Scientist: The target is a gamma-glutamylcyclotransferase AIG2-like domain-containing protein from Cytophagales, with this sequence: MEYLFVYGTLLSTFPENPFRLFLEKNTQFVGEAFTYGKLFLVDYYPGLIPNNHHENHKVFGEIVNFNGSLDILAYLDEYEDFNSNDISNSLYIRELKECFLLENNKSFNCHTYIYNKNVDNLKFLTNGRFILR

The starting design is a 74-residue minibinder: MKFYTKEELKKMTKEELIEVLKELYEKHPEIVEKLLETRRPPEYSTPQEWFSSLSNDSAVRMARLVYAAIKAAQ

A model of the two together, with the target as the first chain:
């Protein structure tokens, strides 16, 4: 059993996203969750950046699980533009990251897409939540 | 209409990417509007006005998202 943490355009609040529909068919919802990190507004999608040592910012999202099929991760990697053979040019990097259920604070090591571009001029979403109007 | 690969899209200029997005919208307006209705910032009246403001990375990501939505509808 493997876990995925989503915090952006793959959230259940984007049902028209074909990659979200793919997740609904191939994964099961575990719960609402957070991980430690900072969230920035890139454009119509967000980016998660790790905290510095003194920071305790949180990013909120959803945990889903799946049977560990590599096809699911490969499909999502294509959408998020993670290429393990060309990390420096990837838009996101997929890493395992500890995430916590809001309901009971139980933790899971979840595949998480970390933003891999400069954020210096991007809006910091201080509440850690990606919400579009 | 040609669906460009990720590699082809990444080599395009911003102006070329905007034209790709405009053609996608022109040919599949219902799919594009439905897909983008919650994502477009309110200061843009139409998707085309918004496309002109996108970065190259954001435009490539959007074209590939629209390609996936068109394929899912077929």
């Amino acid at each position: 059993m493997e876990y995925l943490f989503v915090y952006g355009t793959l959230l259940s609040t984007f049902p028209e996203n074909p990659f979200r529909l793919f997740l609904e068919k191939n994964t099961q919802f575990v719960g609402e969750a957070f991980t430690y990190g900072k969230l920035f507004l890139v454009d119509y999608y967000p980016g998660l950046i790790p905290n510095n040592h003194h920071e305790n910012h949180k990013v909120f999202g959803e945990i889903v699980n799946f049977n560990g099929s590599l096809d699911i991760l490969a499909y999502l990697d294509e959408y998020e533009d993670f290429n393990s053979n060309d990390i420096s040019n990837s838009l996101y990097i997929r890493e395992l990251k500890e995430c916590f259920l809001l309901e009971n604070n139980k933790s899971f090591n979840c595949h998480t897409y970390i933003y891999n571009k400069n954020v210096d001029n991007l809006k910091f979403l201080t509440n850690g939540r990606f919400i579009l109007r | 209409m040609k669906f460009y690969t990720k590699e082809e899209l990444k080599k395009m200029t911003k102006e070329e990417l905007i034209e790709v997005l405009k053609e996608l919208y022109e040919k599949h307006p219902e799919i594009v509007e439905k897909l983008l209705e919650t994502r477009r910032p309110p200061e843009y009246s139409t998707p085309q006005e918004w496309f002109s403001s996108l970065s190259n990375d954001s435009a490539v990501r959007m074209a590939r998202l629209v390609y996936a939505a068109i394929k899912a509808a077929q």

How does it sit?

Colleague: The structures and outcomes here all come from a structural model, so they are plausible predictions that no measurement has confirmed. The binder's fifth helix runs from the target's Tyr44 and Tyr45, past its Tyr79 and Glu80, to its Pro18 and Phe19. Lysines on the first helix pair with the target's Glu78 and Asp81, while the third and fourth helices also reach Tyr44.

Scientist: What happens with tyrosine in place of Trp50, on the binder's fourth helix?

Colleague: The design ranks about the same, so the starting design remains our template, the best so far. Tryptophan rests against the target's Tyr44, whereas the smaller tyrosine only grazes it and Asp43. That contact seems to contribute little.

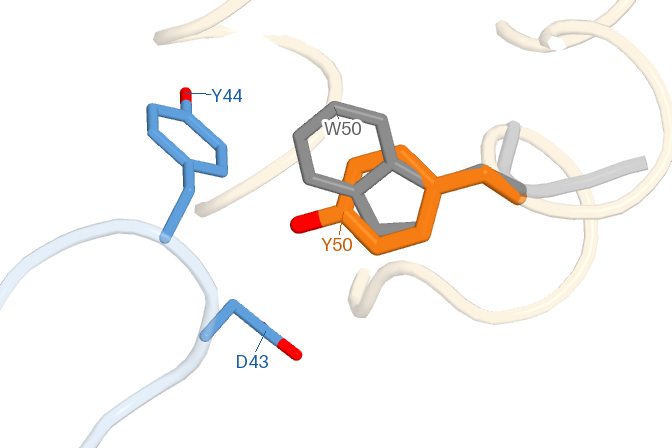
Tyrosine in place of Trp50 near the target's Asp43 and Tyr44, with the old side chain gray, the new one orange and target residues blue. Dashes in these pictures mark polar contacts in a single prediction; the description keeps to bonds found in a majority of the models.

Scientist: And tyrosine in place of Arg61, on the fifth helix?

Colleague: That is a predicted loss. Arginine lies against the target's Tyr44, Tyr45 and Tyr79, hydrogen-bonds to Thr9 and Tyr79, and forms a salt bridge with Glu80. Tyrosine keeps the aromatic contacts and adds Leu91, but hydrogen-bonds only to Glu80. The site probably wants a positive charge as well as packing.

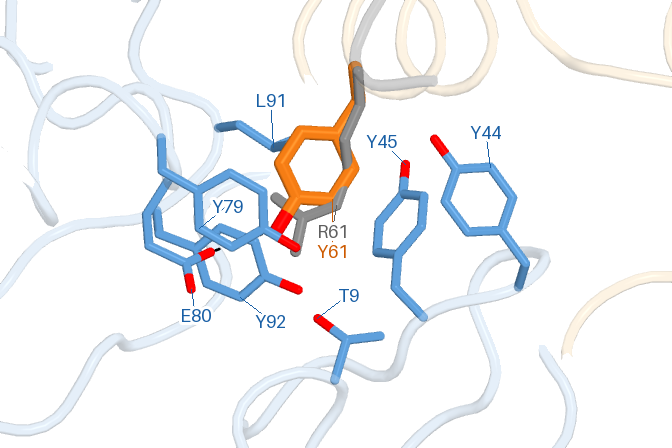
Tyrosine in place of Arg61, with the target's Tyr44, Tyr45, Tyr79 and Glu80.

Scientist: How about glutamine in place of Lys10, on the first helix?

Colleague: It ranks worse. The salt bridge to the target's Asp81 gives way to a hydrogen bond with Asn89, and the binder's Arg61 loses its bond to Thr9. A neutral amide appears to be a poor substitute beside that acid.

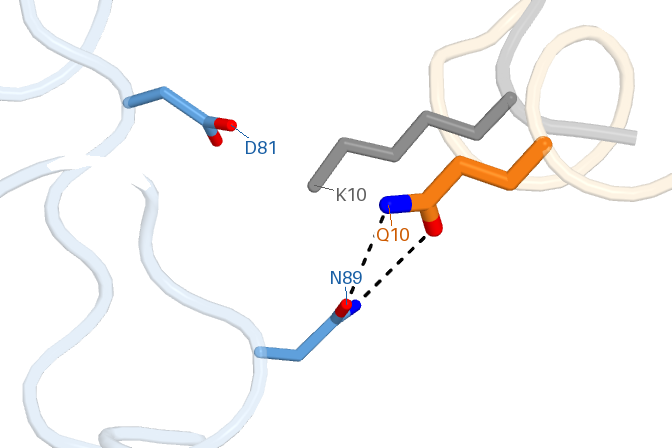
Glutamine in place of Lys10, with the target's Asp81 and Asn89.

Scientist: Glutamine in place of Lys34, on the third helix?

Colleague: The calculation sees no real difference. Lysine leans on the target's Glu16 without a salt bridge and glutamine hardly reaches it, so there is probably little to lose.

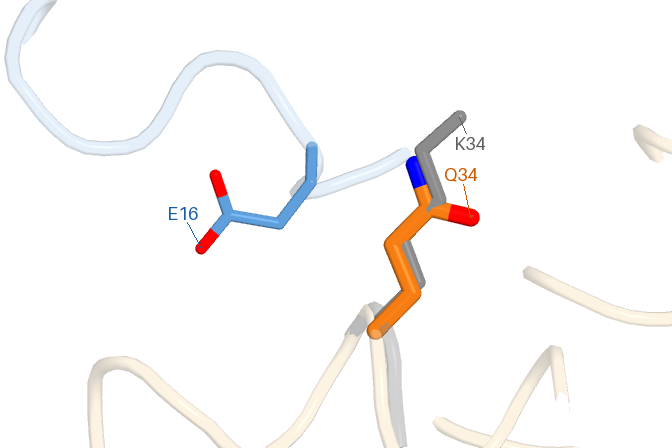
Glutamine in place of Lys34, with the target's Glu16.

Scientist: What about asparagine in place of Lys34, with tyrosine in place of Ser58 on the fifth helix?

Colleague: The pair ranks far worse, and the model cannot place the binder reliably. In the template, Ser58 nestles against the target's Asp43 and Tyr45 and hydrogen-bonds to both. A large ring may not fit there, though neither swap is tested alone.

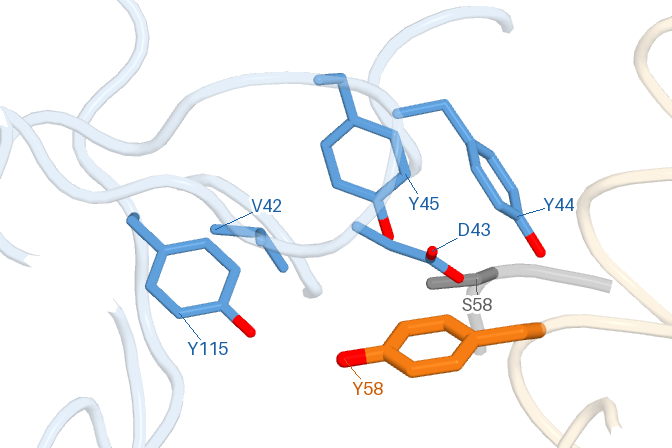
Tyrosine in place of Ser58, with the target's Asp43, Tyr44 and Tyr45.

Scientist: Aspartate in place of Arg64, further along that helix?

Colleague: The ranking holds about level. Arginine's salt bridge and backbone hydrogen bond to the target's Glu78 vanish, leaving acid beside acid. The binder's Lys6 and Arg61 pick up hydrogen bonds to the target's backbone, which may compensate. Either way, this salt bridge looks dispensable.

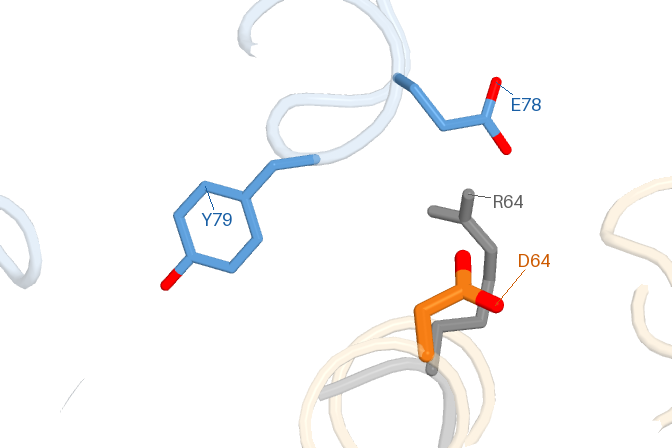
Aspartate in place of Arg64, with the target's Glu78 and Tyr79.

Scientist: Take arginine in place of Lys6 and tyrosine in place of Lys10, both on the first helix.

Colleague: Together they bring neither a predicted gain nor a loss. Lys6 pairs with the target's Glu78 and Asp81; arginine keeps the Asp81 bridge and bonds to the backbone of Asn89. Tyrosine only brushes Asp81. The binder's Leu35 gains contact with the target's Pro18 and Phe19, perhaps offsetting the lost Lys10 bridge.

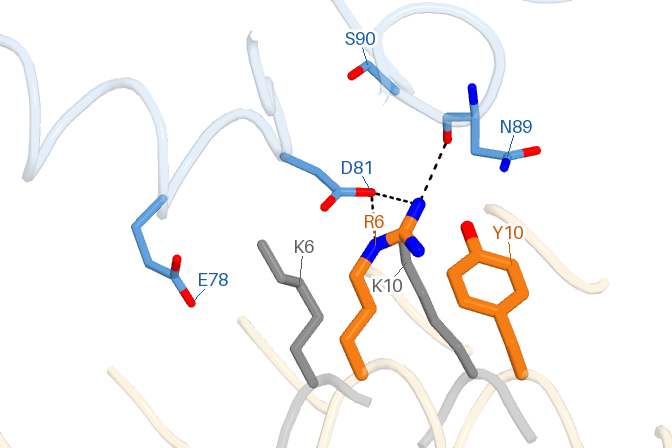
Arginine in place of Lys6 and tyrosine in place of Lys10, with the target's Glu78, Asp81 and Asn89.

Scientist: Glutamate in place of Arg61?

Colleague: This is expected to be a much weaker binder. Arginine's hydrogen bonds, salt bridge and aromatic contacts all go. Glutamate touches the target's Leu91 and sits close to Asp81, which likely repels it.

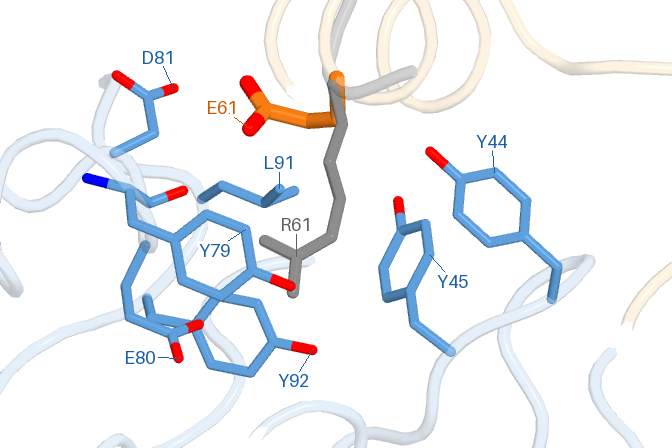
Glutamate in place of Arg61, with the target's Tyr79, Glu80, Asp81 and Leu91.

Scientist: And aspartate in place of Met62, with tyrosine in place of Leu65, both on the fifth helix?

Colleague: The calculation strongly disfavors them. Aspartate still meets the target's Tyr44, but puts a charge where methionine offers a nonpolar surface. Tyrosine gives up leucine's contact with Pro18, keeps Phe19 and bonds to Tyr79. The binder's Ser58 and Asp57 also lose contacts, so either swap may be unseating the helix.

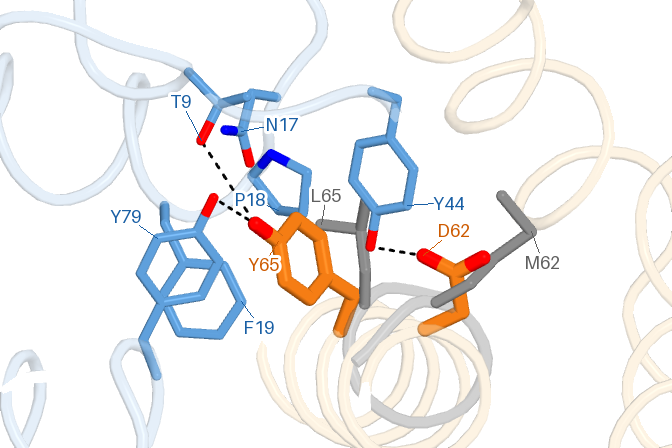
Aspartate in place of Met62 and tyrosine in place of Leu65, with the target's Pro18, Phe19, Tyr44 and Tyr79.

Scientist: Leucine in place of Asp57, early in that helix?

Colleague: It performs much like the template in silico. Aspartate touches the target's Leu91 and forms a salt bridge with Lys117, while leucine simply lies against Lys117. Nonpolar contact with the lysine's long side chain may serve equally well.

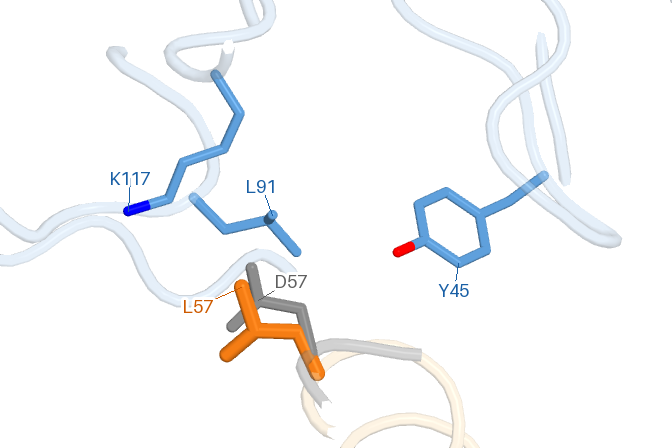
Leucine in place of Asp57, with the target's Leu91 and Lys117.

Scientist: What of tyrosine in place of Lys6, plus asparagine in place of Leu54, in the loop before the fifth helix?

Colleague: That design underperforms in silico. Tyrosine hydrogen-bonds to the target's Asp81, but the first helix loses its salt bridges, including that of Lys10. Asparagine keeps leucine's contact with Tyr44 and adds Asp43, though it is more polar. Either change could be responsible.

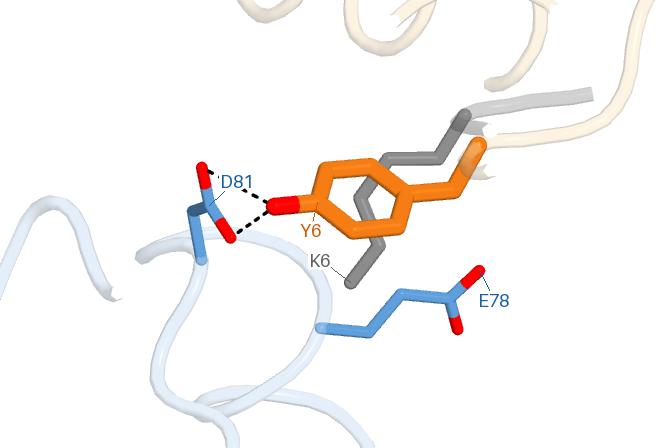
Tyrosine in place of Lys6, with the target's Glu78 and Asp81.

Scientist: And leucine in place of Lys6?

Colleague: It ranks better, and this design becomes the template. Leucine gives up the bridges to the target's Glu78 and Asp81 and just rests against Asp81. The binder's Lys10 keeps its own bridge, settles against Asp81 and bonds to the backbone of Asn89. The gain may come from seating that neighbor better.

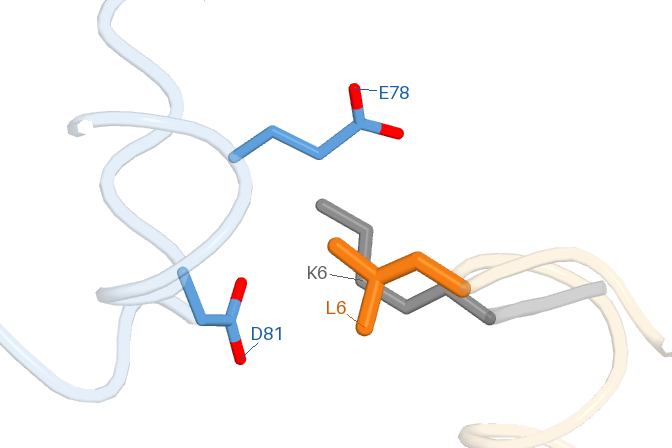
Leucine in place of Lys6, with the target's Glu78 and Asp81.

Scientist: On that template, valine in place of Leu54 and alanine in place of Ser58?

Colleague: The result is a predicted loss. The shorter valine touches the target's Asp43 instead of Tyr44. Alanine fits against Asp43 and Tyr45 but has no hydroxyl to bond with them, and the backbone bond to Tyr44 goes too. Both losses could matter.

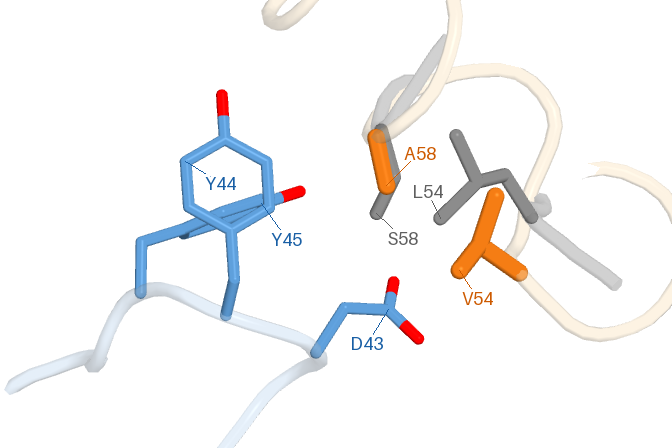
Valine in place of Leu54 and alanine in place of Ser58, with the target's Asp43, Tyr44 and Tyr45.

Scientist: Isoleucine in place of Leu54, with tyrosine in place of Arg61?

Colleague: The calculation disfavors this pair. Isoleucine also trades the target's Tyr44 for Asp43, and tyrosine again forfeits the Glu80 salt bridge. Since that tyrosine ranks worse on its own in the starting design, it may be explanation enough.

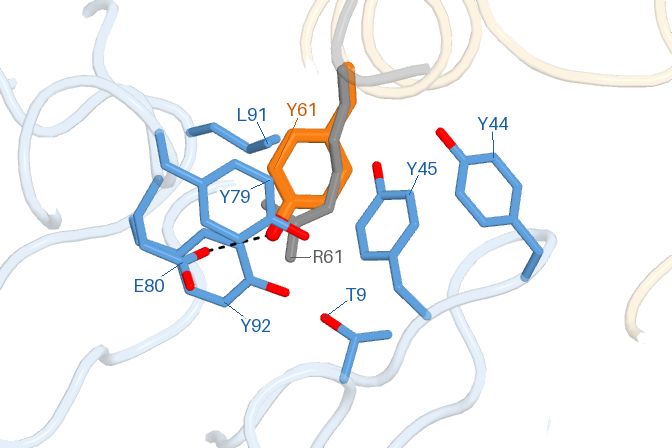
Tyrosine in place of Arg61, with the target's Thr9, Tyr79, Glu80 and Leu91.

Scientist: How about tyrosine in place of Leu35, on the third helix, and glycine in place of Asp57?

Colleague: That is a large predicted loss. Leucine only skims the target's Glu16 and Pro18, whereas tyrosine presses against both and bonds to the backbone of Glu16. Glycine, however, loses the Lys117 bridge and most contact with Leu91, and the binder's Arg39 leaves the target's Tyr44. Flexible glycine may loosen its helix, or the ring may displace the binder.

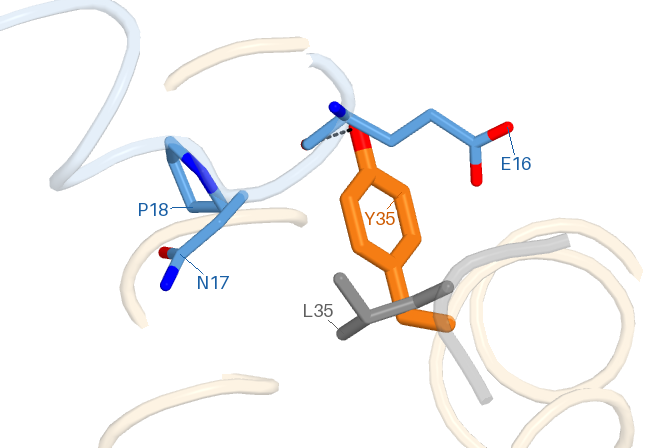
Tyrosine in place of Leu35, with the target's Glu16, Asn17 and Pro18.

Scientist: Arginine in place of Lys34, and valine in place of Arg61?

Colleague: We should expect a weaker binder. At position 34, old and new side chains alike scarcely reach the target's Glu16. Valine still touches Tyr44 and Tyr45 but loses Thr9, Tyr79 and Glu80, making it the likelier cause.

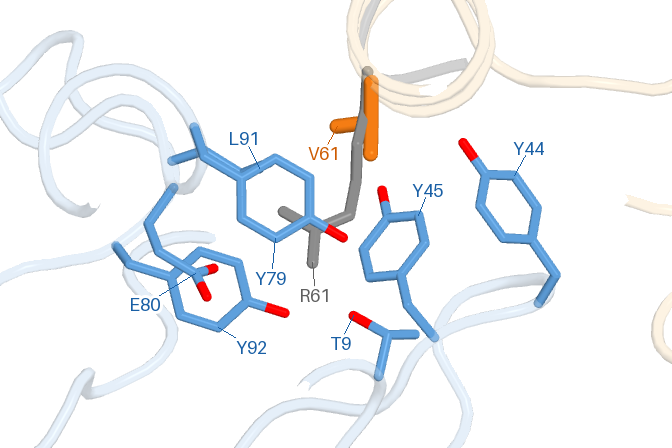
Valine in place of Arg61, with the target's Tyr44, Tyr45, Tyr79 and Glu80.

Scientist: And lysine in place of Arg39, on the third helix, with tryptophan in place of Arg64?

Colleague: This design outperforms the template in silico and replaces it. Lysine meets the target's Tyr44 and Leu132 just as arginine does. Tryptophan drops the salt bridge to Glu78 but lies against that residue, and the binder's Arg61 gains a bond to the backbone of Tyr79. The broad ring may cover that surface better, but the swaps come together and the contacts don't settle which one helps.

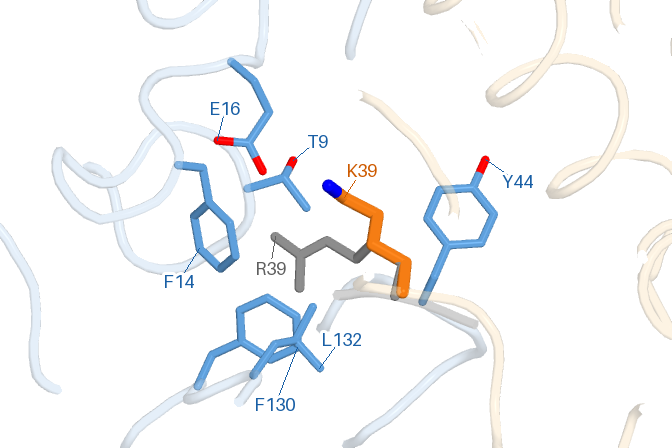
Lysine in place of Arg39, with the target's Tyr44 and Leu132.

Scientist: Which design is best overall?

Colleague: That one, carrying Leu6, Lys39 and Trp64. It ranks far better than the start, and its predicted interface is confident. Its sequence is: MKFYTLEELKKMTKEELIEVLKELYEKHPEIVEKLLETKRPPEYSTPQEWFSSLSNDSAVRMAWLVYAAIKAAQ

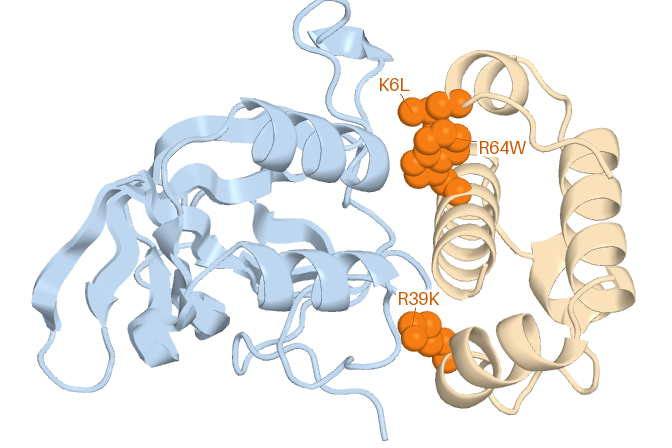
The whole final complex, with the target pale blue, the binder pale orange and side chains that differ from the start as orange spheres.

Scientist: So what does this target want from a binder?

Colleague: The predictions favor an interface built around the binder's fifth helix. Arg61 has the clearest support, combining length, charge and hydrogen bonding among the target's tyrosines and Glu80. Evidence from paired swaps also suggests keeping a small hydroxyl at 58, and nonpolar Leu54, Met62 and Leu65 against the target's Tyr44, Pro18 and Phe19.

On the first helix, the calculation prefers leucine at 6 and a positive charge facing the target's Asp81, supplied by Lys10. It also favors Lys39 and Trp64 as a pair. Positions 34 and 50 tolerate similar side chains, and the salt bridges from 6, 57 and 64 appear optional.

Above all, the predictions argue against an acid at 61. With less certainty, they warn against bulky rings at 35, 58 or 65, an acid at 62 and glycine at 57.